The surface this binder covers is made largely of strands and loops, with exposed aromatic and aliphatic side chains set among acidic and basic ones. It belongs to a LytTR family DNA-binding domain-containing protein from Eubacteriales.

The target sequence is: MKQINIRFEQDKTLDSIDVVIRAGEKDRDVESLIDQLSQNKPQKLTLLDKNDCPCVVDKNDVITVTSDGKQVRVITKKGIFTAKQTLQNVEESLSSRMFLRISRFELINLSMVRKYDFTIGGTLRIEFNNGMETWASRRYIPLIRQRLSGEEGYLC

The starting minibinder, 91 residues long, is: MESLEEKARRAYKVLEKIKELAKKLKEASEEEKEELRDDLIDNLANFRGFMASPKMEKYVVGSLKIFFEFVEEVAKMDEEEFVEYYKKVMS

Predicted starting complex, target first:
């Protein structure tokens, strides 16, 4: 990463934070900084609670998204919610930087993973911060390895 | 729209497939085991999707040991027992 010089400029007319990145060109280092700054920006999902009432869930609270082939459930730190969208549509609406498909029926939030356990049998066990565990389908393991190795570089 | 009973019967078919794959895996050669494990993993993920509701959180949101023990328990049910159970826990 190139050297970064940071200064604070007070502007009492602002009720938000402006960030300006000044660089010779918009290269990989600049794109990485933009990604770091925007990954904590709250993003919301409109889901259904246990009573089928609309509610708003923070994308960062999502642990996994799972499907029975028709209905899509969103497992979060605050409970289990229902999505009206298909699993594919939910996947497309979520950042590929944060979420990864691990089977036909499940997406995971990479920031919620505590451990990846590649076993001798060629299976992958995944353990989340909340103690939940799952296994990745074999066809998805090469993509997971590439993502973890950084071979594809930055993903948005 | 799929009724709760129709959904329960779809879930039971997945449960029966899990039972079949688990039995085959015990008898499989090393060459056969990888494909059977992958099929089993897919069907377990599918079944978790069927069971993922607020009432079932402790079984679905937990270790694989907890989930497998739950699957083994419900696998003892016949189809009509499972359908009645599913309706109770998903209603």
């Amino acid at each position: 990463m190139k050297q970064i010089n940071i200064r604070f400029e007070q502007d009492k007319t602002l009720d938000s934070i402006d960030v300006v990145i000044r660089a010779g060109e918009k290269d990989r280092d600049v794109e990485s900084l933009i990604d770091q700054l925007s990954q904590n920006k709250p993003q919301k999902l409109t889901l259904l609670d246990k009573n089928d009432c609309p509610c708003v869930v923070d994308k960062n609270d999502v642990i996994t998204v799972t499907s029975d082939g028709k209905q899509v459930r969103v497992i979060t730190k605050k409970g289990i919610f229902t999505a009206k969208q298909t699993l594919q549509n939910v996947e497309e609406s979520l950042s590929s930087r944060m979420f990864l498909r691990i089977s036909r029926f499940e997406l995971i939030n990479l920031s919620m993973v505590r451990k990846y356990d590649f076993t001798i049998g060629g299976t992958l066990r995944i353990e989340f911060n909340n103690g939940m565990e799952t296994w990745a389908s074999r066809r998805y393991i090469p993509l997971i390895r590439q993502r973890l190795s950084g071979e594809e570089g930055y993903l948005c | 729209m799929e009724s709760l009973e129709e959904k329960a019967r779809r879930a039971y078919k997945v449960l029966e497939k899990i039972k079949e794959l688990a039995k085959k895996l015990k008898e499989a050669s090393e060459e056969e085991k990888e494909e059977l494990r992958d099929d089993l993993i897919d069907n377990l993920a599918n079944f978790r999707g069927f069971m993922a509701s607020p009432k079932m959180e402790k079984y679905v949101v937990g270790s694989l040991k907890i989930f497998f023990e739950f699957v083994e328990e419900v696998a003892k049910m016949d189809e009509e027992e499972f359908v009645e159970y599913y309706k109770k826990v998903m209603s």

Nothing here has been assayed: every structure and every effect on binding is a model's prediction. Each round mutates the parent sequence, meaning the best design so far.

We begin in the binder's fourth helix, where Leu64 lies against the target's Arg125, Glu133, Thr134 and Trp135. Would you call Leu64Asn a gain or a loss for binding? Seemingly a gain, by prediction, and it enters the parent sequence. Asparagine keeps the backbone hydrogen bond to Glu133 and still touches Glu133 and Trp135, suggesting that this partly charged patch suits a small polar residue.

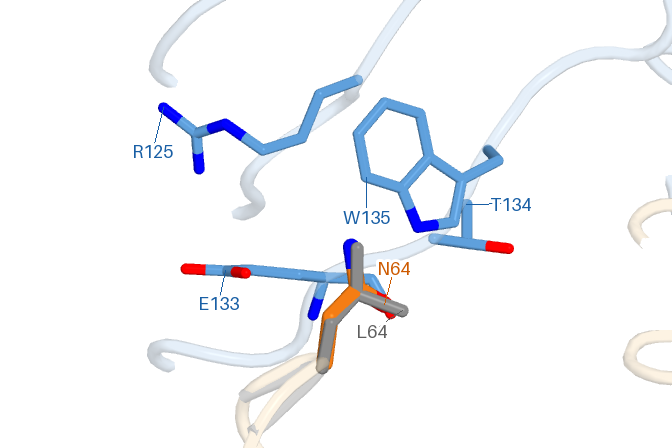
Leu64Asn is shown near target Arg125, Glu133, Thr134 and Trp135, with the old side chain gray, the new one orange and target residues blue. Here and below, any dashes link polar atoms that lie close in one sampled model; a bond that most other predictions lack is treated as absent in the text.

In the second helix, Ile41 rests on target Thr123 and Trp135, and Asp42 forms a salt bridge with target Arg104. Can Ile41Lys+Asp42Asn out-bind the parent sequence? No, it is predicted to fall far short. No reliable bound arrangement emerges. Putting a charge on a hydrophobic contact could be responsible, as could neutralising the aspartate.

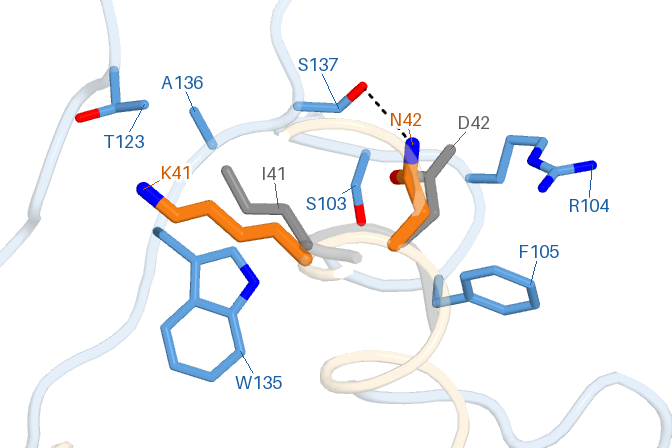
Ile41Lys+Asp42Asn is shown with target Arg104, Thr123 and Trp135.

Further along that helix, Phe50 leans on target Asp68. Is binding diminished in the Phe50Asn variant? Yes, predicted binding is diminished. Asparagine still touches Asp68, but binder Lys7 loses its salt bridge to that residue, while binder residues 41 and 42 gain contacts. A nonpolar side chain may help keep this region in order.

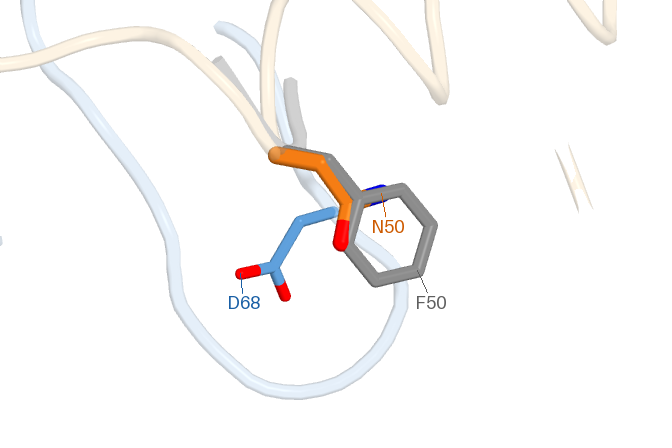
Phe50Asn is shown beside target Asp68.

Asn46, also in the second helix, touches target Phe105, while loop residue Gly62 bonds backbone to backbone with target Glu133. Does Asn46Arg+Gly62Ala leave affinity unchanged? No, computed affinity increases, and both mutations are carried forward. Arginine keeps Phe105 and reaches target Asp68, hydrogen bonding to its backbone; alanine preserves the loop's bond. Arginine's reach is a plausible cause, although this round cannot separate the two mutations.

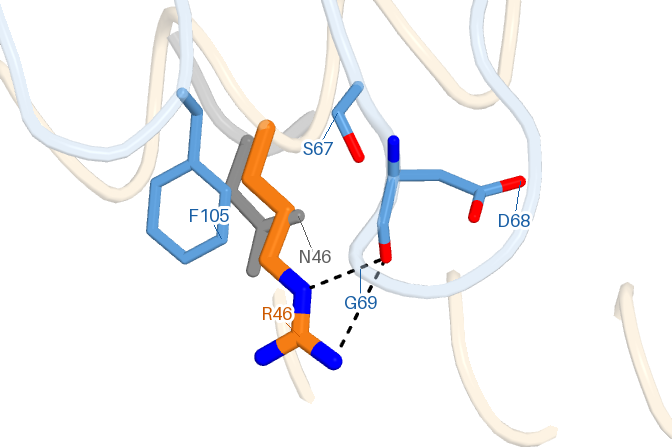
Asn46Arg is shown with target Asp68 and Phe105.

Val60, in the third helix, only grazes target Ile80 and Met132. How would you summarise the consequence of Val60Phe? Greatly reduced binding, in the model. The ring settles against Ile80, but binder Arg48 loses its salt bridge to target Glu106, and binder Ala52 its hydrogen bond to target Arg73. Despite some new contacts, the bulk seems to disturb its neighbours.

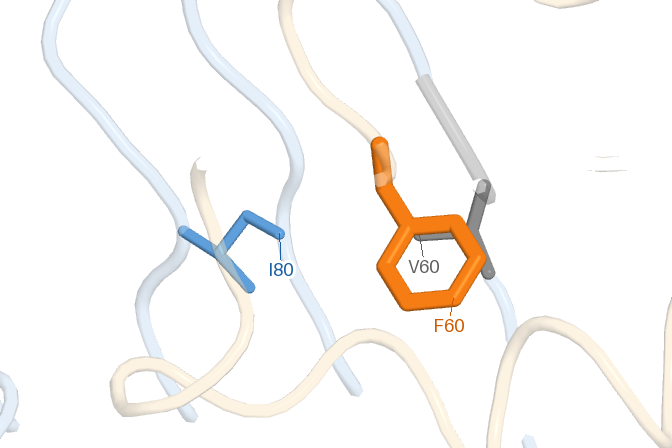
Val60Phe is shown beside target Ile80.

Binder Ile41 now contacts target Thr123, Trp135, Ala136 and Ser137, and Ala62 holds the backbone bond to target Glu133. Does Ile41Phe+Ala62Leu affect binding? It seems to: predicted binding weakens. Leucine adds contact with target Met132, but phenylalanine gives up Ala136 and Ser137. The ring may fit less snugly than isoleucine, though either enlargement could be costly.

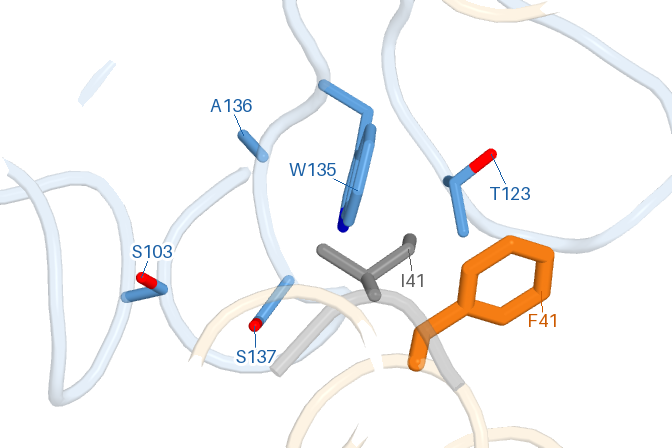
Ile41Phe is shown with target Thr123, Trp135, Ala136 and Ser137.

Loop residue Ser53 brushes target Ile80, and Pro54, in the third helix, meets target Lys50. Is Ser53Phe+Pro54Trp a gain or a loss, in your view? Seemingly neither; the prediction is a wash, and the parent sequence stays. Tryptophan still meets Lys50, while phenylalanine only skims target Arg73 and Ile80, so the large rings apparently find little extra to grip.

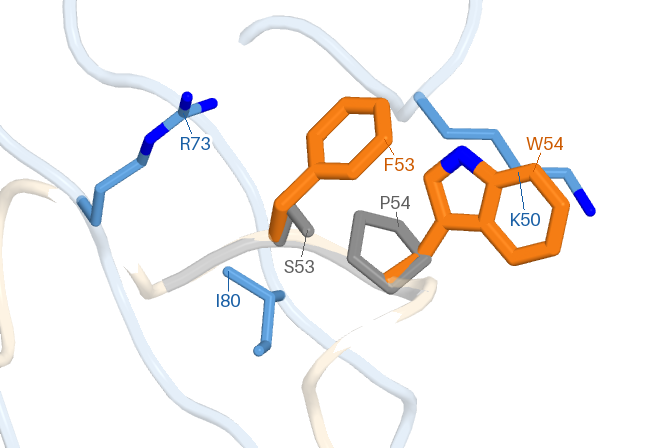
Ser53Phe+Pro54Trp is shown with target Lys50, Arg73 and Ile80.

In the present parent sequence, Asn64 hydrogen bonds to target Glu133 through both backbone and side chain, and touches target Trp135. Can Asn64Pro bind more tightly? No, it falls far short in the model. Both bonds and the Trp135 contact vanish, along with binder Ala62's bond to Glu133. Proline has no backbone amide hydrogen to donate, which probably unfastens this segment.

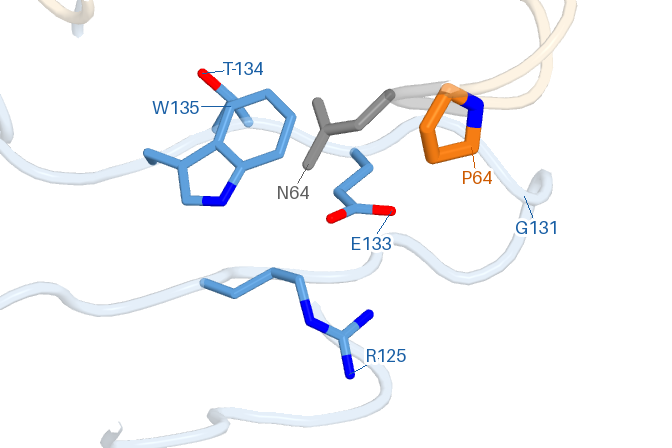
Asn64Pro is shown with target Glu133, Thr134 and Trp135.

Suppose the same asparagine, with its two bonds to target Glu133, becomes aromatic. Does Asn64Phe diminish binding? Yes, modelled binding is diminished. Phenylalanine keeps the backbone bond and covers the same target residues that leucine did, but cannot make the side-chain bond. Polar pairing appears to be worth more here than hydrophobic coverage.

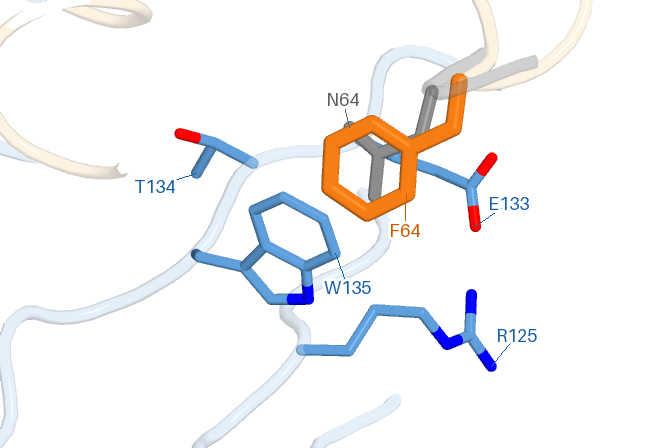
Asn64Phe is shown with target Arg125, Glu133, Thr134 and Trp135.

From the second helix, Arg48 pairs with target Glu106, lies along Met132 and bonds to the backbone of Glu133, as binder Ala62 also does. Does Arg48His+Ala62Gln leave affinity intact? No, predicted affinity drops steeply. Glutamine retains the loop's backbone bond, but histidine scarcely reaches the target. Losing arginine's length and charge is the likelier cause, though glutamine may contribute.

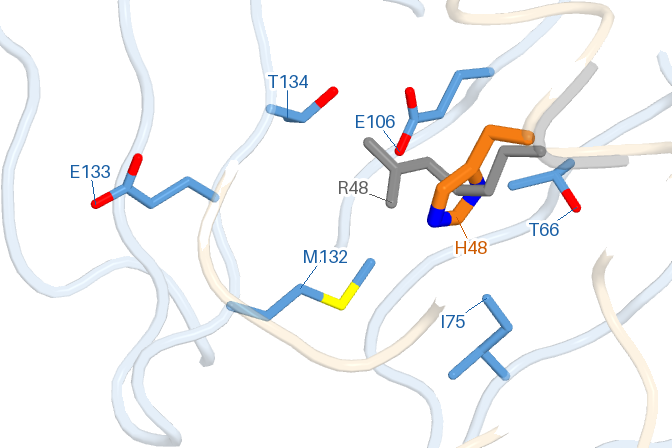
Arg48His is shown with target Glu106, Met132 and Glu133.

Arg10, in the first helix, makes a salt bridge and a hydrogen bond with target Asp68 and lies against Lys70; Glu57, in the third, touches target Ile80. What is the consequence of Arg10Met+Glu57Tyr? Reduced binding is predicted. Tyrosine adds contact with target Gly79 and a bond to the backbone of Thr76, while methionine keeps only Lys70. The lost Asp68 interactions may outweigh those additions.

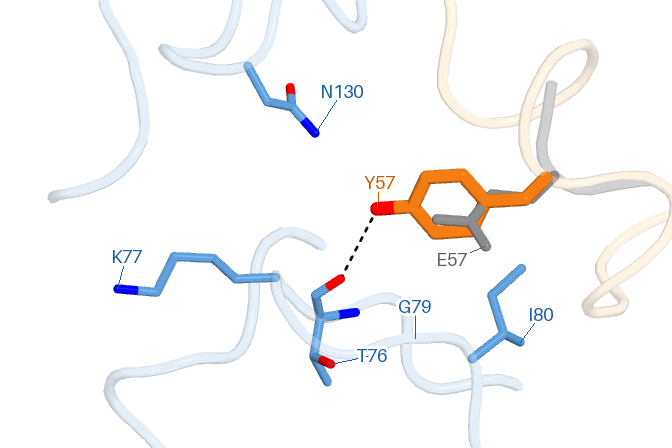
Glu57Tyr is shown with target Thr76, Gly79 and Ile80.

Gly49, in the second helix, makes only faint contact with target Thr66, Ser67, Asp68 and Arg73, as does Ser53 with target Ile80. Does Gly49Thr+Ser53Thr affect binding? It seems to: computed binding improves, and both mutations join the parent sequence. Thr49 nestles against all four residues, hydrogen bonding with Thr66, the Ser67 backbone and, through its own backbone, Arg73. Thr53 remains peripheral, so filling the space at 49 is the probable explanation, though it is not tested alone.

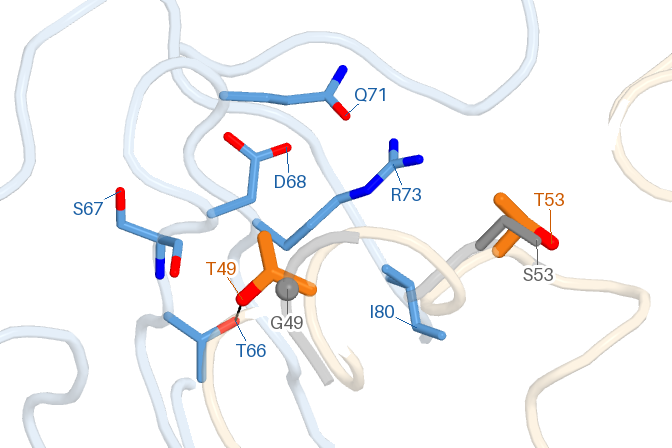
Gly49Thr+Ser53Thr is shown with target Thr66, Ser67, Asp68, Arg73 and Ile80.

Near the binder's start, Glu2 grazes target Lys70. Loop residue Ala52 sits against target Arg73 and Ile80, its backbone bonded to the arginine. Is Glu2Leu+Ala52Lys a gain or a loss? Seemingly a large loss, by prediction. The model cannot place this binder with confidence. A long, positive lysine might crowd and repel Arg73, though the part played by Glu2Leu is unknown.

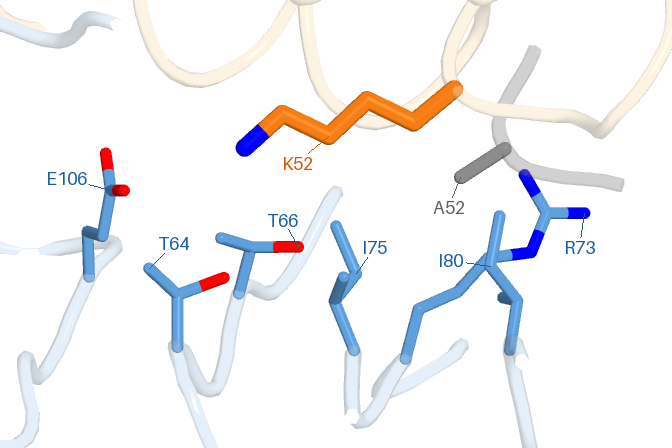
Ala52Lys is shown with target Arg73, Ile75 and Ile80.

Binder Arg46 spans target Asp68 and Phe105, and Thr49 occupies the niche beside target Thr66. Can Arg46Met+Thr49Asp out-bind the parent sequence? No, it is expected to fall far short. There is no trustworthy complex to inspect, but methionine cannot supply arginine's hydrogen bond, and aspartate would bring negative charge close to Asp68. Either might be damaging.

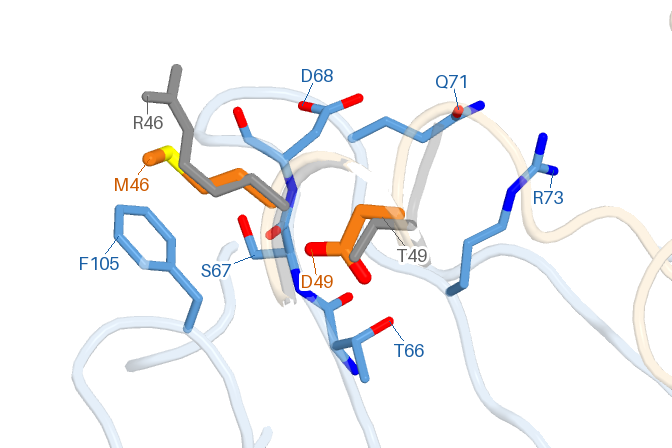
Arg46Met+Thr49Asp is laid onto the earlier design's pose, near target Thr66, Asp68, Arg73 and Phe105.

Asp38, in the second helix, hydrogen bonds to target Ser137 and the Arg138 backbone and pairs with Arg139; binder Arg46 bonds to target Asp68. Is binding diminished in Asp38Gln+Arg46Trp? Yes, according to the model. Glutamine merely touches Arg138, and tryptophan only target Phe105. Giving up polar interactions at both sites probably accounts for the decline.

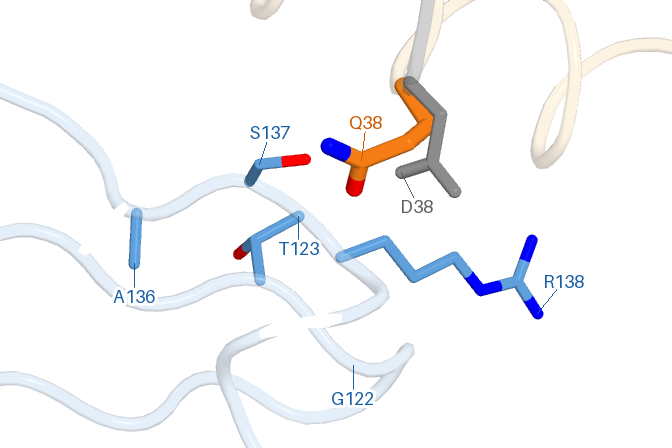
Asp38Gln is shown near target Ser137 and Arg138, with the old binder laid onto the new pose.

Lys7, in the first helix, now hardly reaches target Gln71, and loop residue Ser63 skims target Gly131, Met132 and Glu133. Does Lys7Arg+Ser63Asp leave affinity intact? Yes, predicted affinity is about the same, and neither mutation is kept. Arginine bonds with target Asp68 and Gln71, and aspartate makes a backbone bond to Gly131. Nearby like charges, target Arg73 and Glu133 respectively, may cancel the benefit.

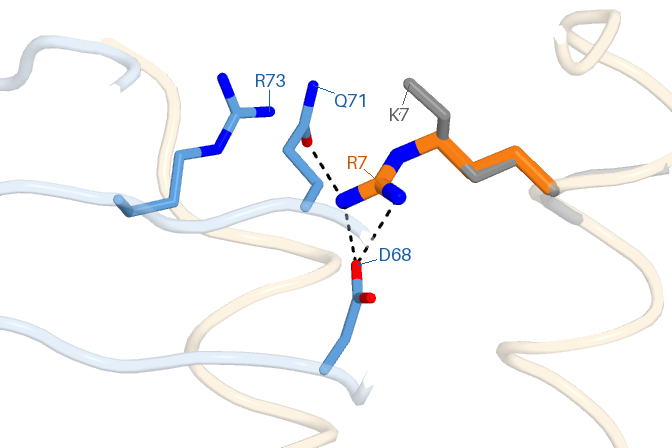
Lys7Arg is shown with target Asp68, Gln71 and Arg73.

In the second helix, Glu34 forms a salt bridge with target Arg138, and Arg37 brushes target Gly121 and Thr123. How would you sum up Glu34Lys+Arg37His? Essentially unaltered binding in the model, so the parent sequence stands. Lysine lies against Arg138 despite their like charges, and histidine has no stable contact. The contacts do not explain this tolerance.

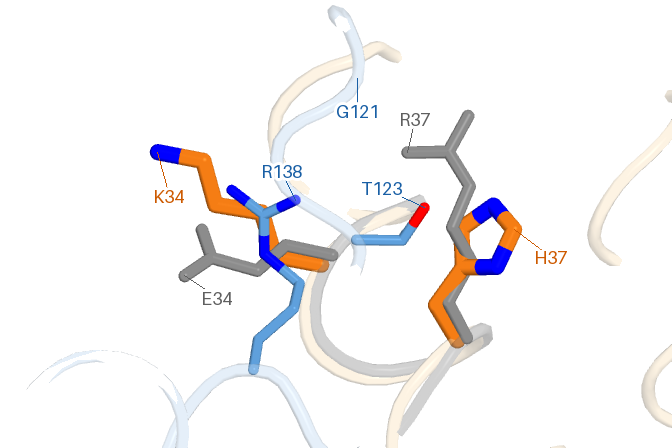
Glu34Lys+Arg37His is shown with target Gly121, Thr123 and Arg138.

Return to binder Phe50, resting against target Asp68. Does Phe50Val affect binding? It doesn't appear to in the prediction, and phenylalanine stays. Valine preserves the Asp68 contact, and binder Thr49 picks up target Gln71. Since asparagine fares worse here, nonpolar character seems to matter more than the ring.

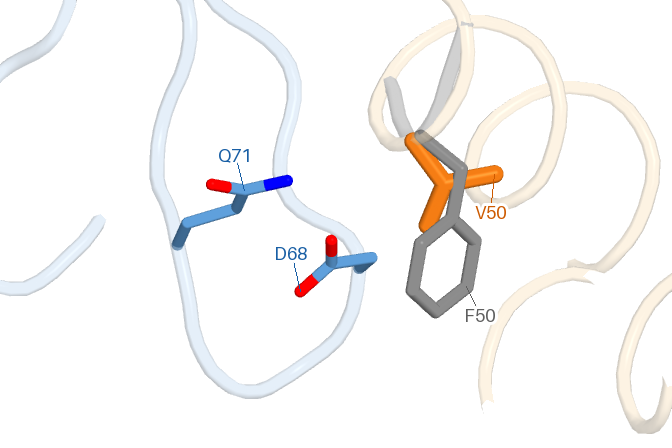
Phe50Val is shown with target Asp68 and Gln71.

The best design overall carries Asn46Arg+Gly49Thr+Ser53Thr+Gly62Ala+Leu64Asn. It is predicted to bind far better than the starting design, with a confidently modelled interface.

Its sequence is: MESLEEKARRAYKVLEKIKELAKKLKEASEEEKEELRDDLIDNLARFRTFMATPKMEKYVVASNKIFFEFVEEVAKMDEEEFVEYYKKVMS

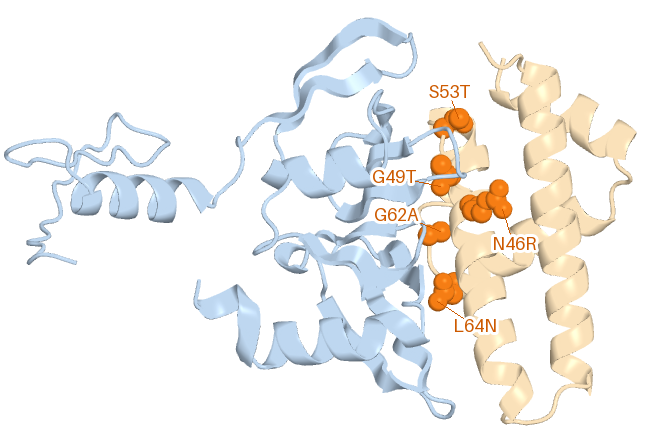
The whole final complex is shown with the target pale blue, the binder pale orange and side chains that differ from the start as orange spheres.

What, then, does this target want from a binder? The predictions favor an interface carried by the second helix. It offers aspartates at 38 and 42 toward the target's basic Arg138, Arg139 and Arg104, and isoleucine at 41 against target Trp135. Long arginines at 46 and 48 reach the backbones of target Asp68 and Glu133, and a small, neutral threonine at 49 fills the niche by target Thr66. Beyond that helix, they favor arginine at 10 to pair with target Asp68, and alanines at 52 and 62. These preferences are inferred from paired mutations. Single mutations give firmer support for a nonpolar residue at 50 and for asparagine at 64, where both backbone and side chain can bond to target Glu133.

The predictions disfavor proline or large hydrophobic residues at binder position 64 and an aromatic ring at 60. Less certainly, they warn against lysine at 41 or 52, an acid at 49 and a shorter side chain at 48. Extra bulk at 53 and 54 brings no predicted benefit, and new contacts seldom seem to repay the loss of established hydrogen bonds.